# Editing a minibinder against a Pseudoclavibacter tail assembly chaperone

Target, the tail assembly chaperone or possibly one domain of it: MTAPRKTTTRRPAAKTAPALVVDEIDLADLDFDNWSEEDEQAALVRLQEELKPKFLIVEKSVAAKFPSGFIIKTSVDIQYDKLTEITAAGEQADDQIMAVLEFLGQGDEVAELQRQGIVSVMAFAQKYFEVWQKVAGAPMGESRGSTGS

Starting binder, 72 residues: NLSKKVKLFFLKEKLKLLFAFYLFQKRATRIIILHRNGGSSEETEREIEREDRRLERIFERNVRQAIRDYEQ

A model of the two together, with the target as the first chain:
């Protein structure tokens, strides 16, 4: 029986490698003449993956870590009286997730979301509404009135 | 042109969000109406159908606006 020692005191340098930007690339070395449609599709896929937050679903919440390191955790367990307010507010808002967050009492996080990339925020909002539907979703096993339940 | 391809990428993401929110609105509105009316009835189902059509029109408007913004 051993008491685990705190032998891991460092190695913070390893966390910087994946976040490299193009600041050290010589732009003159870029090959504009051989850029194919396949190259472009692969680059767009990588870009989408880099801009997406990483998601966890814990308890009744969506937790998202943005590329900046910002983390937000938003409950999908919405009280009935707030659901009415949220649906009404979202009809006129261009930023439906921001309106939802205000009514959920997370208005402070709205300011941080406005500093994140727009693709990242849209991906977070899409994930949040998707998870809410699944949490609030119909019990598929009991509602099999047809094969399409 | 490169700018057009980037704009198309953003448009696709916006449309996915608009659809996700539309589905949220439909589910939430049905819950609200059923709870307010004490369950299902012919009149309650007609109210839900009217709201479904209203929400669909709002969604279609938002899609058209997003496409219009993309074409700028």
């Amino acid at each position: 029986m051993t008491a685990p020692r705190k032998t891991t005191t460092r190695r913070p340098a390893a966390k910087t490698a994946p976040a490299l930007v193009v600041d050290e690339i010589d732009l003159a070395d870029l090959d504009f003449d051989n850029w194919s449609e396949e190259d472009e599709q692969a680059a767009l896929v990588r870009l989408q993956e880099e801009l997406k937050p990483k998601f966890l679903i814990v308890e009744k919440s969506v937790a998202a870590k943005f590329p900046s390191g910002f983390i937000i955790k938003t409950s999908v367990d919405i009280q009935y009286d707030k659901l009415t307010e949220i649906t009404a507010a979202g009809e006129q808002a261009d930023d439906q997730i921001m309106a939802v967050l205000e009514f959920l009492g997370q208005g402070d996080e709205v300011a941080e979301l406005q500093r994140q990339g727009i693709v990242s925020v849209m991906a977070f909002a899409q994930k949040y509404f998707e998870v809410w539907q699944k949490v609030a979703g119909a019990p598929m096993g009991e509602s099999r009135g047809s094969t399409g339940s | 042109n490169l700018s057009k391809k980037v704009k198309l990428f953003f448009l696709k993401e916006k449309l996915k969000l608009l659809f996700a929110f539309y589905l949220f609105q439909k589910r939430a509105t049905r819950i609200i109406i059923l709870h307010r009316n004490g369950g299902s009835s012919e009149e309650t189902e007609r109210e839900i159908e009217r709201e479904d059509r209203r929400l669909e029109r709002i969604f279609e408007r938002n899609v058209r606006q997003a496409i219009r913004d993309y074409e700028q």

The binder lays its first helix along a mostly helical site. At one end, binder F9 and F10 meet target V119. In the middle, binder L17, F21 and F24 cover a hydrophobic stretch that includes target M122, F129 and W132, and at the far end binder I32 and H35 reach target Y80. The binder's second helix touches target E91, in a loop.

Every structure here, and every gain, loss or tie in affinity, is a computational estimate and not a measurement. Each variant makes one edit to the incumbent, the best design so far.

## From the middle of the first helix to its far end

Modeling suggests that, upon L17->F, the binder gains affinity for the target. Leucine packs against target M122, A125 and F129. The phenyl ring keeps M122 and A125, leaves F129 and reaches Q96, I97 and V100, while binder F9 picks up target L51. The ring plausibly suits this largely nonpolar patch, though the added contacts need not be the cause. This variant becomes the incumbent.

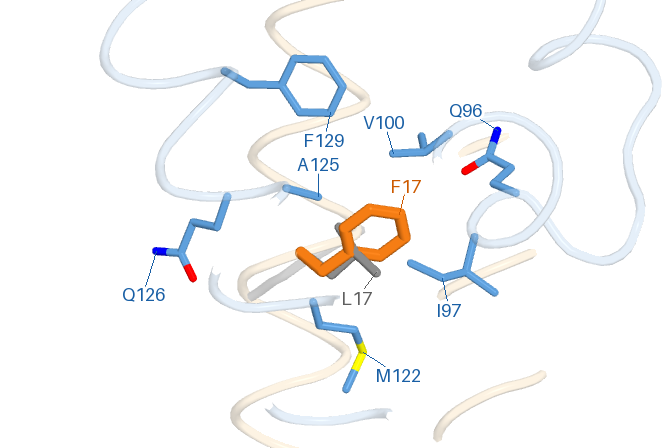
L17->F beside target Q96, I97, V100, M122, A125 and F129, with the old side chain gray, the new one orange and target residues blue. Dashes in these pictures mark polar contacts in a single prediction; the text goes by what most predictions agree on, which may be fewer bonds.

Once H35->M is in the sequence, predicted affinity is much lower. Both side chains rest on target Y80, but binder I32 loses its packing there, and binder A28 leaves target L83. Histidine's flat, polar ring may seat this end of the helix against the tyrosine better than a flexible thioether does. H35 stays.

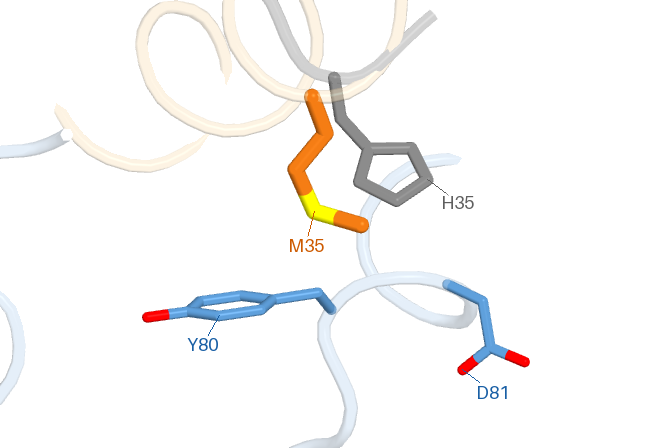
H35->M near target Y80 and D81.

With I32->F, the binder is expected to grip the target far more loosely than the incumbent does. Isoleucine packs against target Y80, L83, T84 and T87. Phenylalanine keeps Y80, including a backbone hydrogen bond, and T84, but gives up L83 and T87. A compact, branched side chain seems to fit here better than a ring.

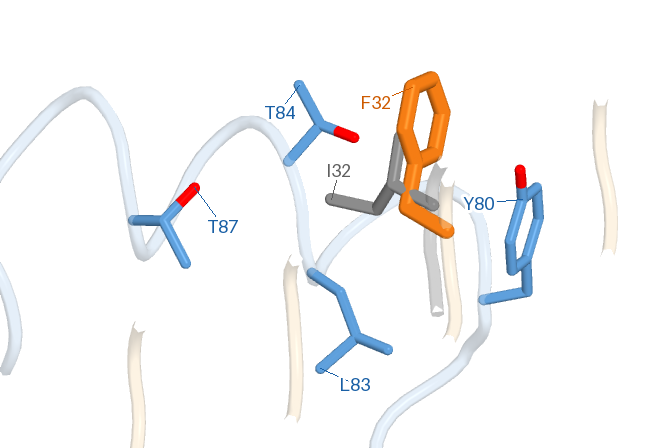
I32->F among target Y80, L83, T84 and T87.

In the model, I32->Y costs the binder affinity. Tyrosine retains only target T84, and the backbone hydrogen bond to Y80 goes too. This again suggests a poor fit for a ring, although the contacts do not explain why tyrosine suffers less than phenylalanine. I32 stays.

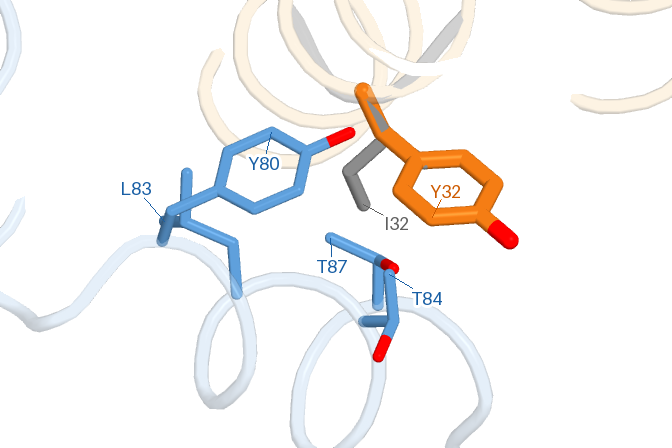
I32->Y among target Y80, L83, T84 and T87.

With F24->M in place, computed affinity falls steeply. Phenylalanine sits among target L83, I86, F129 and W132, whereas the methionine variant cannot be placed reliably on the target. Methionine is also hydrophobic, so this pocket probably needs the breadth and rigidity of a ring as well. The edit is dropped.

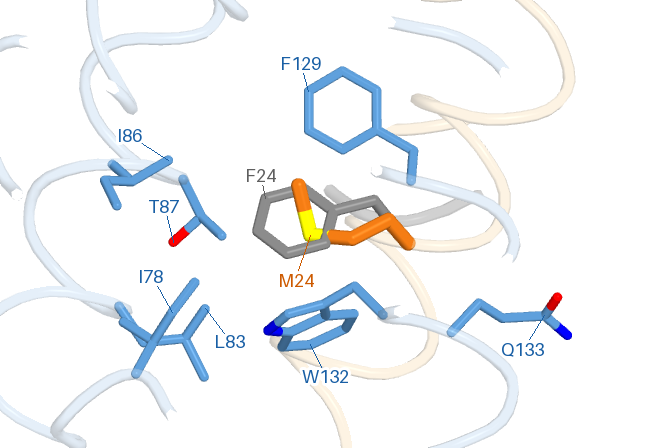
F24->M with target I78, L83, I86, F129 and W132.

Once A28->L is made, the predicted grip is much looser than the incumbent's. Alanine touches only target L83, and leucine adds I86, T87 and W132. However, binder I31 loses target L83 and binder I32 loses its packing on target Y80. The extra bulk may wedge the helix away from its neighboring contacts, and A28 is kept.

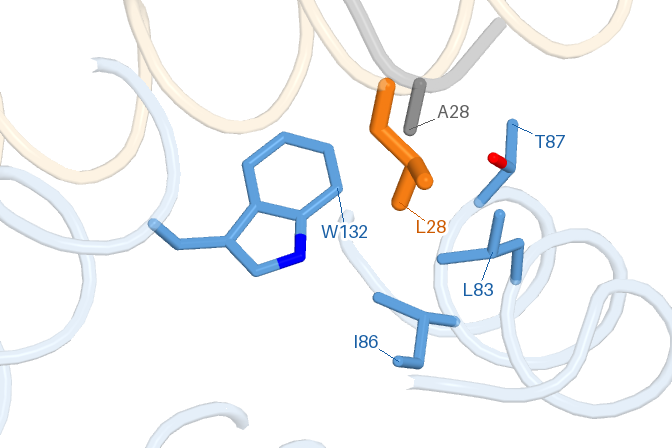
A28->L facing target L83, I86, T87 and W132.

## The E91 loop and the V119 end

Modeling suggests that the binder retains its affinity upon I58->M. In the second helix, either side chain leans on target E91. Packing against a glutamate in a loop probably asks for little precision in shape. The incumbent is unchanged.

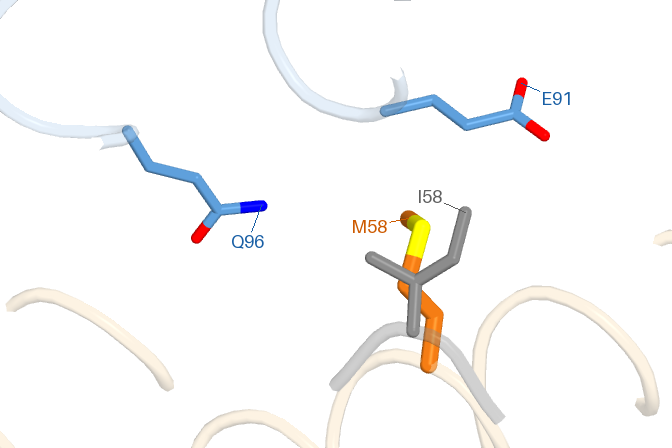
I58->M near target E91 and Q96.

Once F9->K is in the sequence, affinity is predicted to be far lower. The ring spans target Q48, L51 and V119, while lysine touches only V45 and the binder shifts on the target. Binder F10 comes off target V119, and binder K5 loses its salt bridge to target E40. A charged side chain apparently cannot replace the ring as an anchor, so F9 stays.

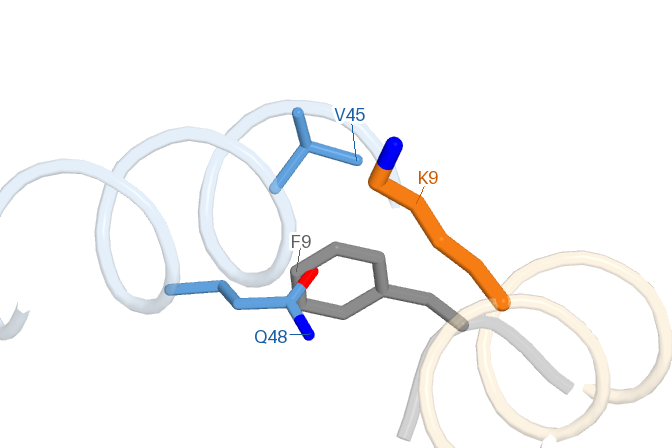
F9->K near target V45 and Q48, with the old binder laid onto the new pose.

With Q25->L, the modeled grip is looser than the incumbent's. Glutamine only grazes target T87, E91 and Q96, and leucine settles against T87. The salt bridge from binder K5 to target E40 also disappears, but it did so in the neutral I58->M variant too. This polar rim may simply prefer a polar side chain. Q25 is kept.

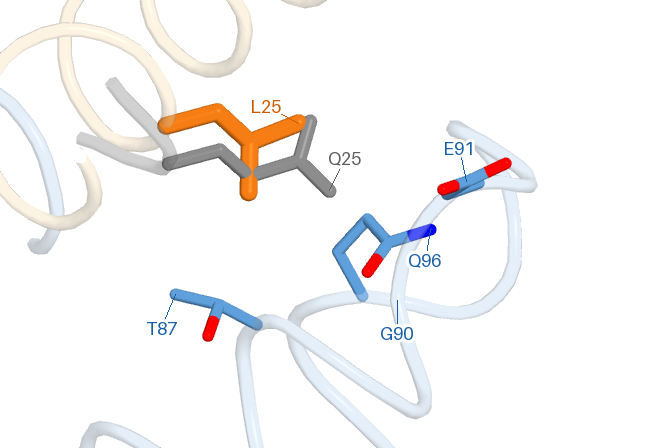
Q25->L beside target T87, G90, E91 and Q96.

## The M122 patch and its neighbors

Upon F17->V, the binder keeps about the same computed affinity. Valine holds target M122 and A125 but no longer reaches Q96, I97 or V100, while binder E13 gains target M122 and binder F24 gains target T87. Such adjustments may compensate, but the tie shows that size alone cannot explain the advantage of phenylalanine over leucine. F17 remains.

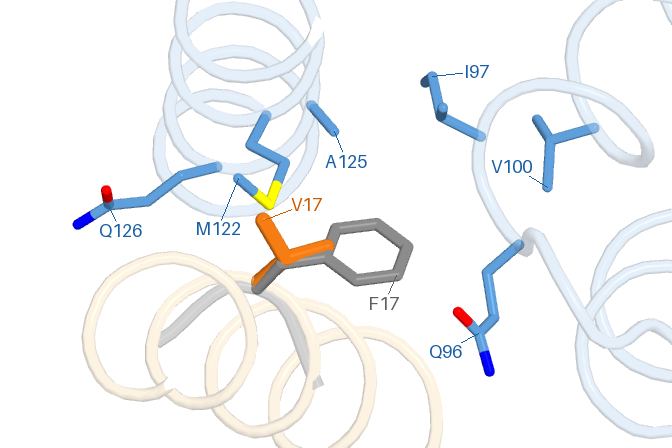
F17->V among target Q96, I97, V100, M122 and A125.

Once K14->W is in the sequence, predicted affinity is higher. Lysine packs only against target M122, whereas the indole also covers A93 and I97. Nearby, binder F21 gains target A89, and binder Q25 and N62 form hydrogen bonds to the backbone of target T87 and E91, respectively. Replacing a charge with a broad ring probably buries more of this nonpolar patch and steadies the adjoining loop. This variant becomes the incumbent.

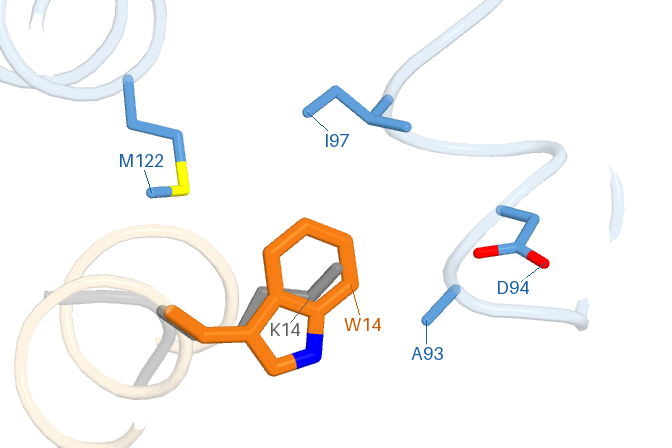
K14->W beside target A93, D94, I97 and M122.

With F24->Q, the binder is expected to hold the target far more weakly than the incumbent does. The ring's packing against target L83, I86, F129 and W132 gives way to a complex with no dependable arrangement. A polar amide is presumably costly to bury in so hydrophobic a pocket. The edit is dropped.

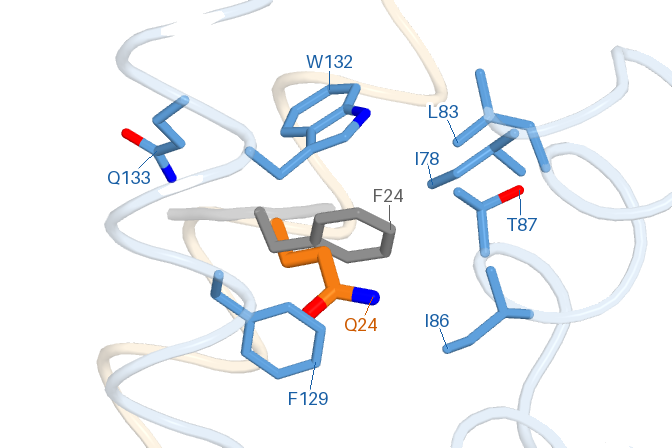
F24->Q with target L83, I86, F129 and W132, the variant laid onto the earlier design's pose.

Modeling suggests that F10->Y leaves affinity about where it was. Both rings pack against target V119, and binder F9 trades target L44 for L51 and V119. The added hydroxyl seems to be tolerated without contributing anything. F10 stays.

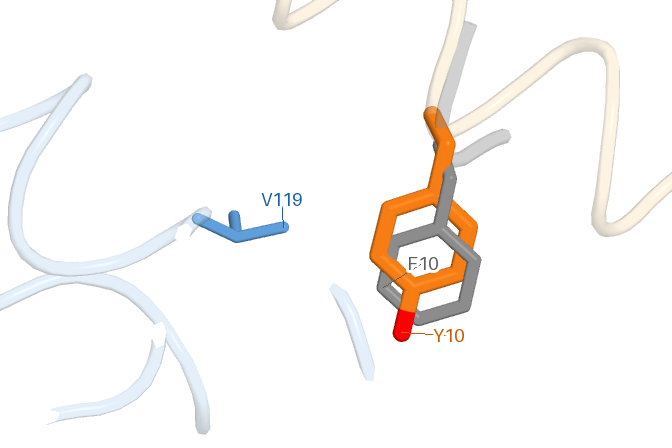
F10->Y next to target V119.

Once F24->Y is present, predicted affinity is much lower. Although the ring is preserved, the model again finds no convincing placement for the binder. The hydroxyl accepted at position 10 may lack room or a hydrogen-bond partner among target L83, I86, F129 and W132. F24 stays.

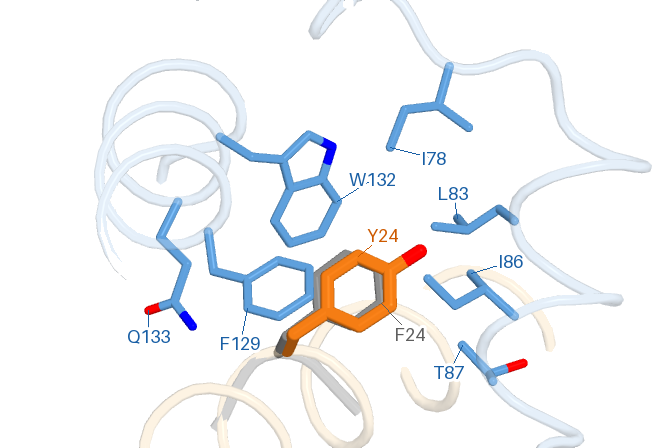
F24->Y with target L83, I86, F129 and W132, the variant laid onto the earlier design's pose.

## The flanks of the first helix and the L83 patch

Once L34->E is made, the binder is predicted to grip the target more tightly than the incumbent does. Neither side chain makes a lasting contact with the target. Binder F9 gains target L51 and V119, and binder I32 loses its backbone hydrogen bond to target Y80, but these shifts do not clearly explain the result. Glutamate may suit an exposed helical position better than leucine. This variant becomes the incumbent.

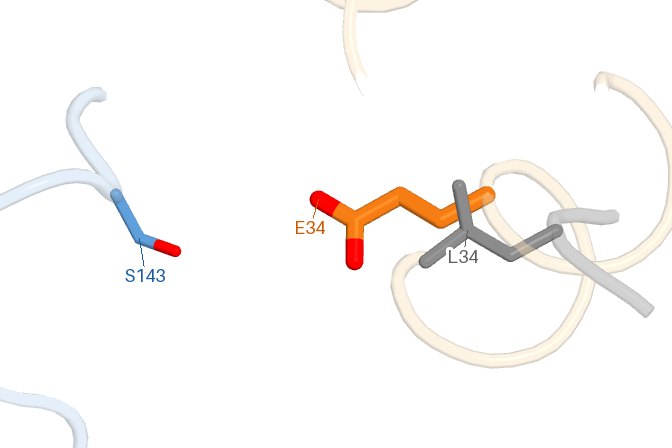
L34->E with target S143.

In the model, the binder retains its affinity upon F19->W. Neither ring engages the target consistently, and binder R27 merely loses its packing against target Q133. A larger ring probably has nothing to bury here, and F19 is kept.

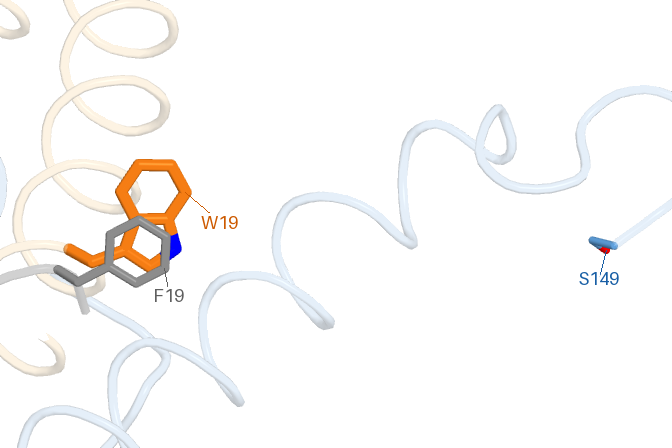
F19->W with target S149.

With A28->V in the sequence, computed affinity is lower. Like leucine, valine adds target I86, T87 and W132 to alanine's contact with L83. Meanwhile binder F24 loses target I78 and L83 while gaining F103, and binder Q25 loses its hydrogen bond to target T87. Even modest bulk seems to displace the neighbors, so A28 stays.

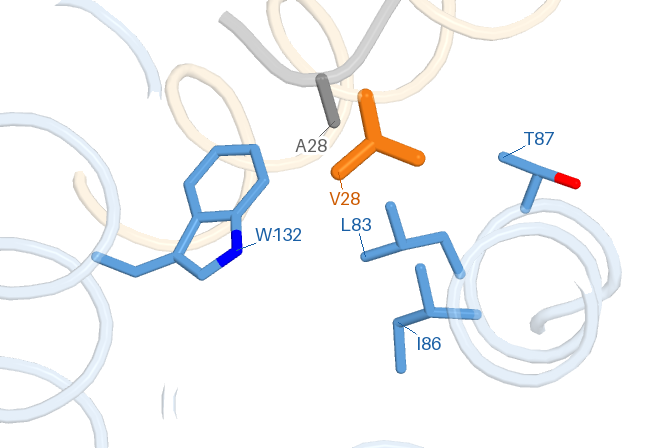
A28->V facing target L83, I86, T87 and W132.

## The whole interface

The best design carries L17->F, K14->W and L34->E. It is predicted to bind far better than the starting binder, and its interface is modeled with confidence.

Final binder: NLSKKVKLFFLKEWLKFLFAFYLFQKRATRIIIEHRNGGSSEETEREIEREDRRLERIFERNVRQAIRDYEQ

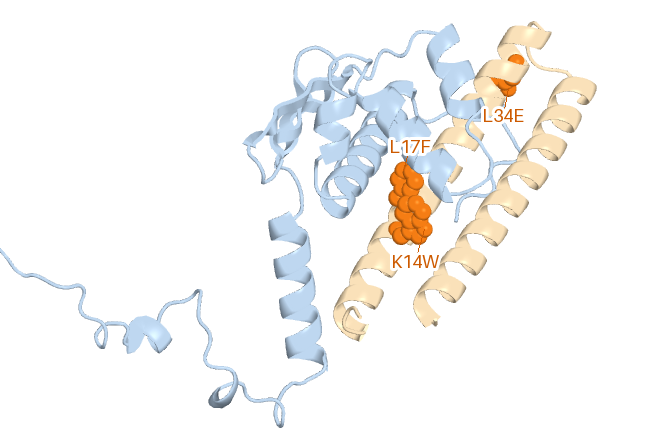
The final complex, with the target pale blue, the binder pale orange and the side chains that differ from the start as orange spheres.

The predictions favor a long helix with a row of aromatic side chains facing the target. Binder position 24 is the most demanding: phenylalanine fills the pocket of target I78, L83, I86, F129 and W132, where methionine, glutamine and tyrosine all undo the modeled complex. Binder F9 anchors one end against target L44, Q48, L51 and V119, and W14 covers target A93, I97 and M122. Position 17 does about equally well with phenylalanine or valine, and position 10 with phenylalanine or tyrosine.

Toward target Y80 and L83, the predictions favor close fit over bulk, with alanine at binder position 28, isoleucine at 32 and histidine at 35. They prefer polar residues at the margins, glutamine at 25 and glutamate at 34. Binder R54 and R61 form salt bridges to target E91 in the final model, though no variant tests them. The edits to avoid are lysine at 9, leucine at 25, larger side chains at 28, rings at 32, methionine at 35 and the replacement of F24.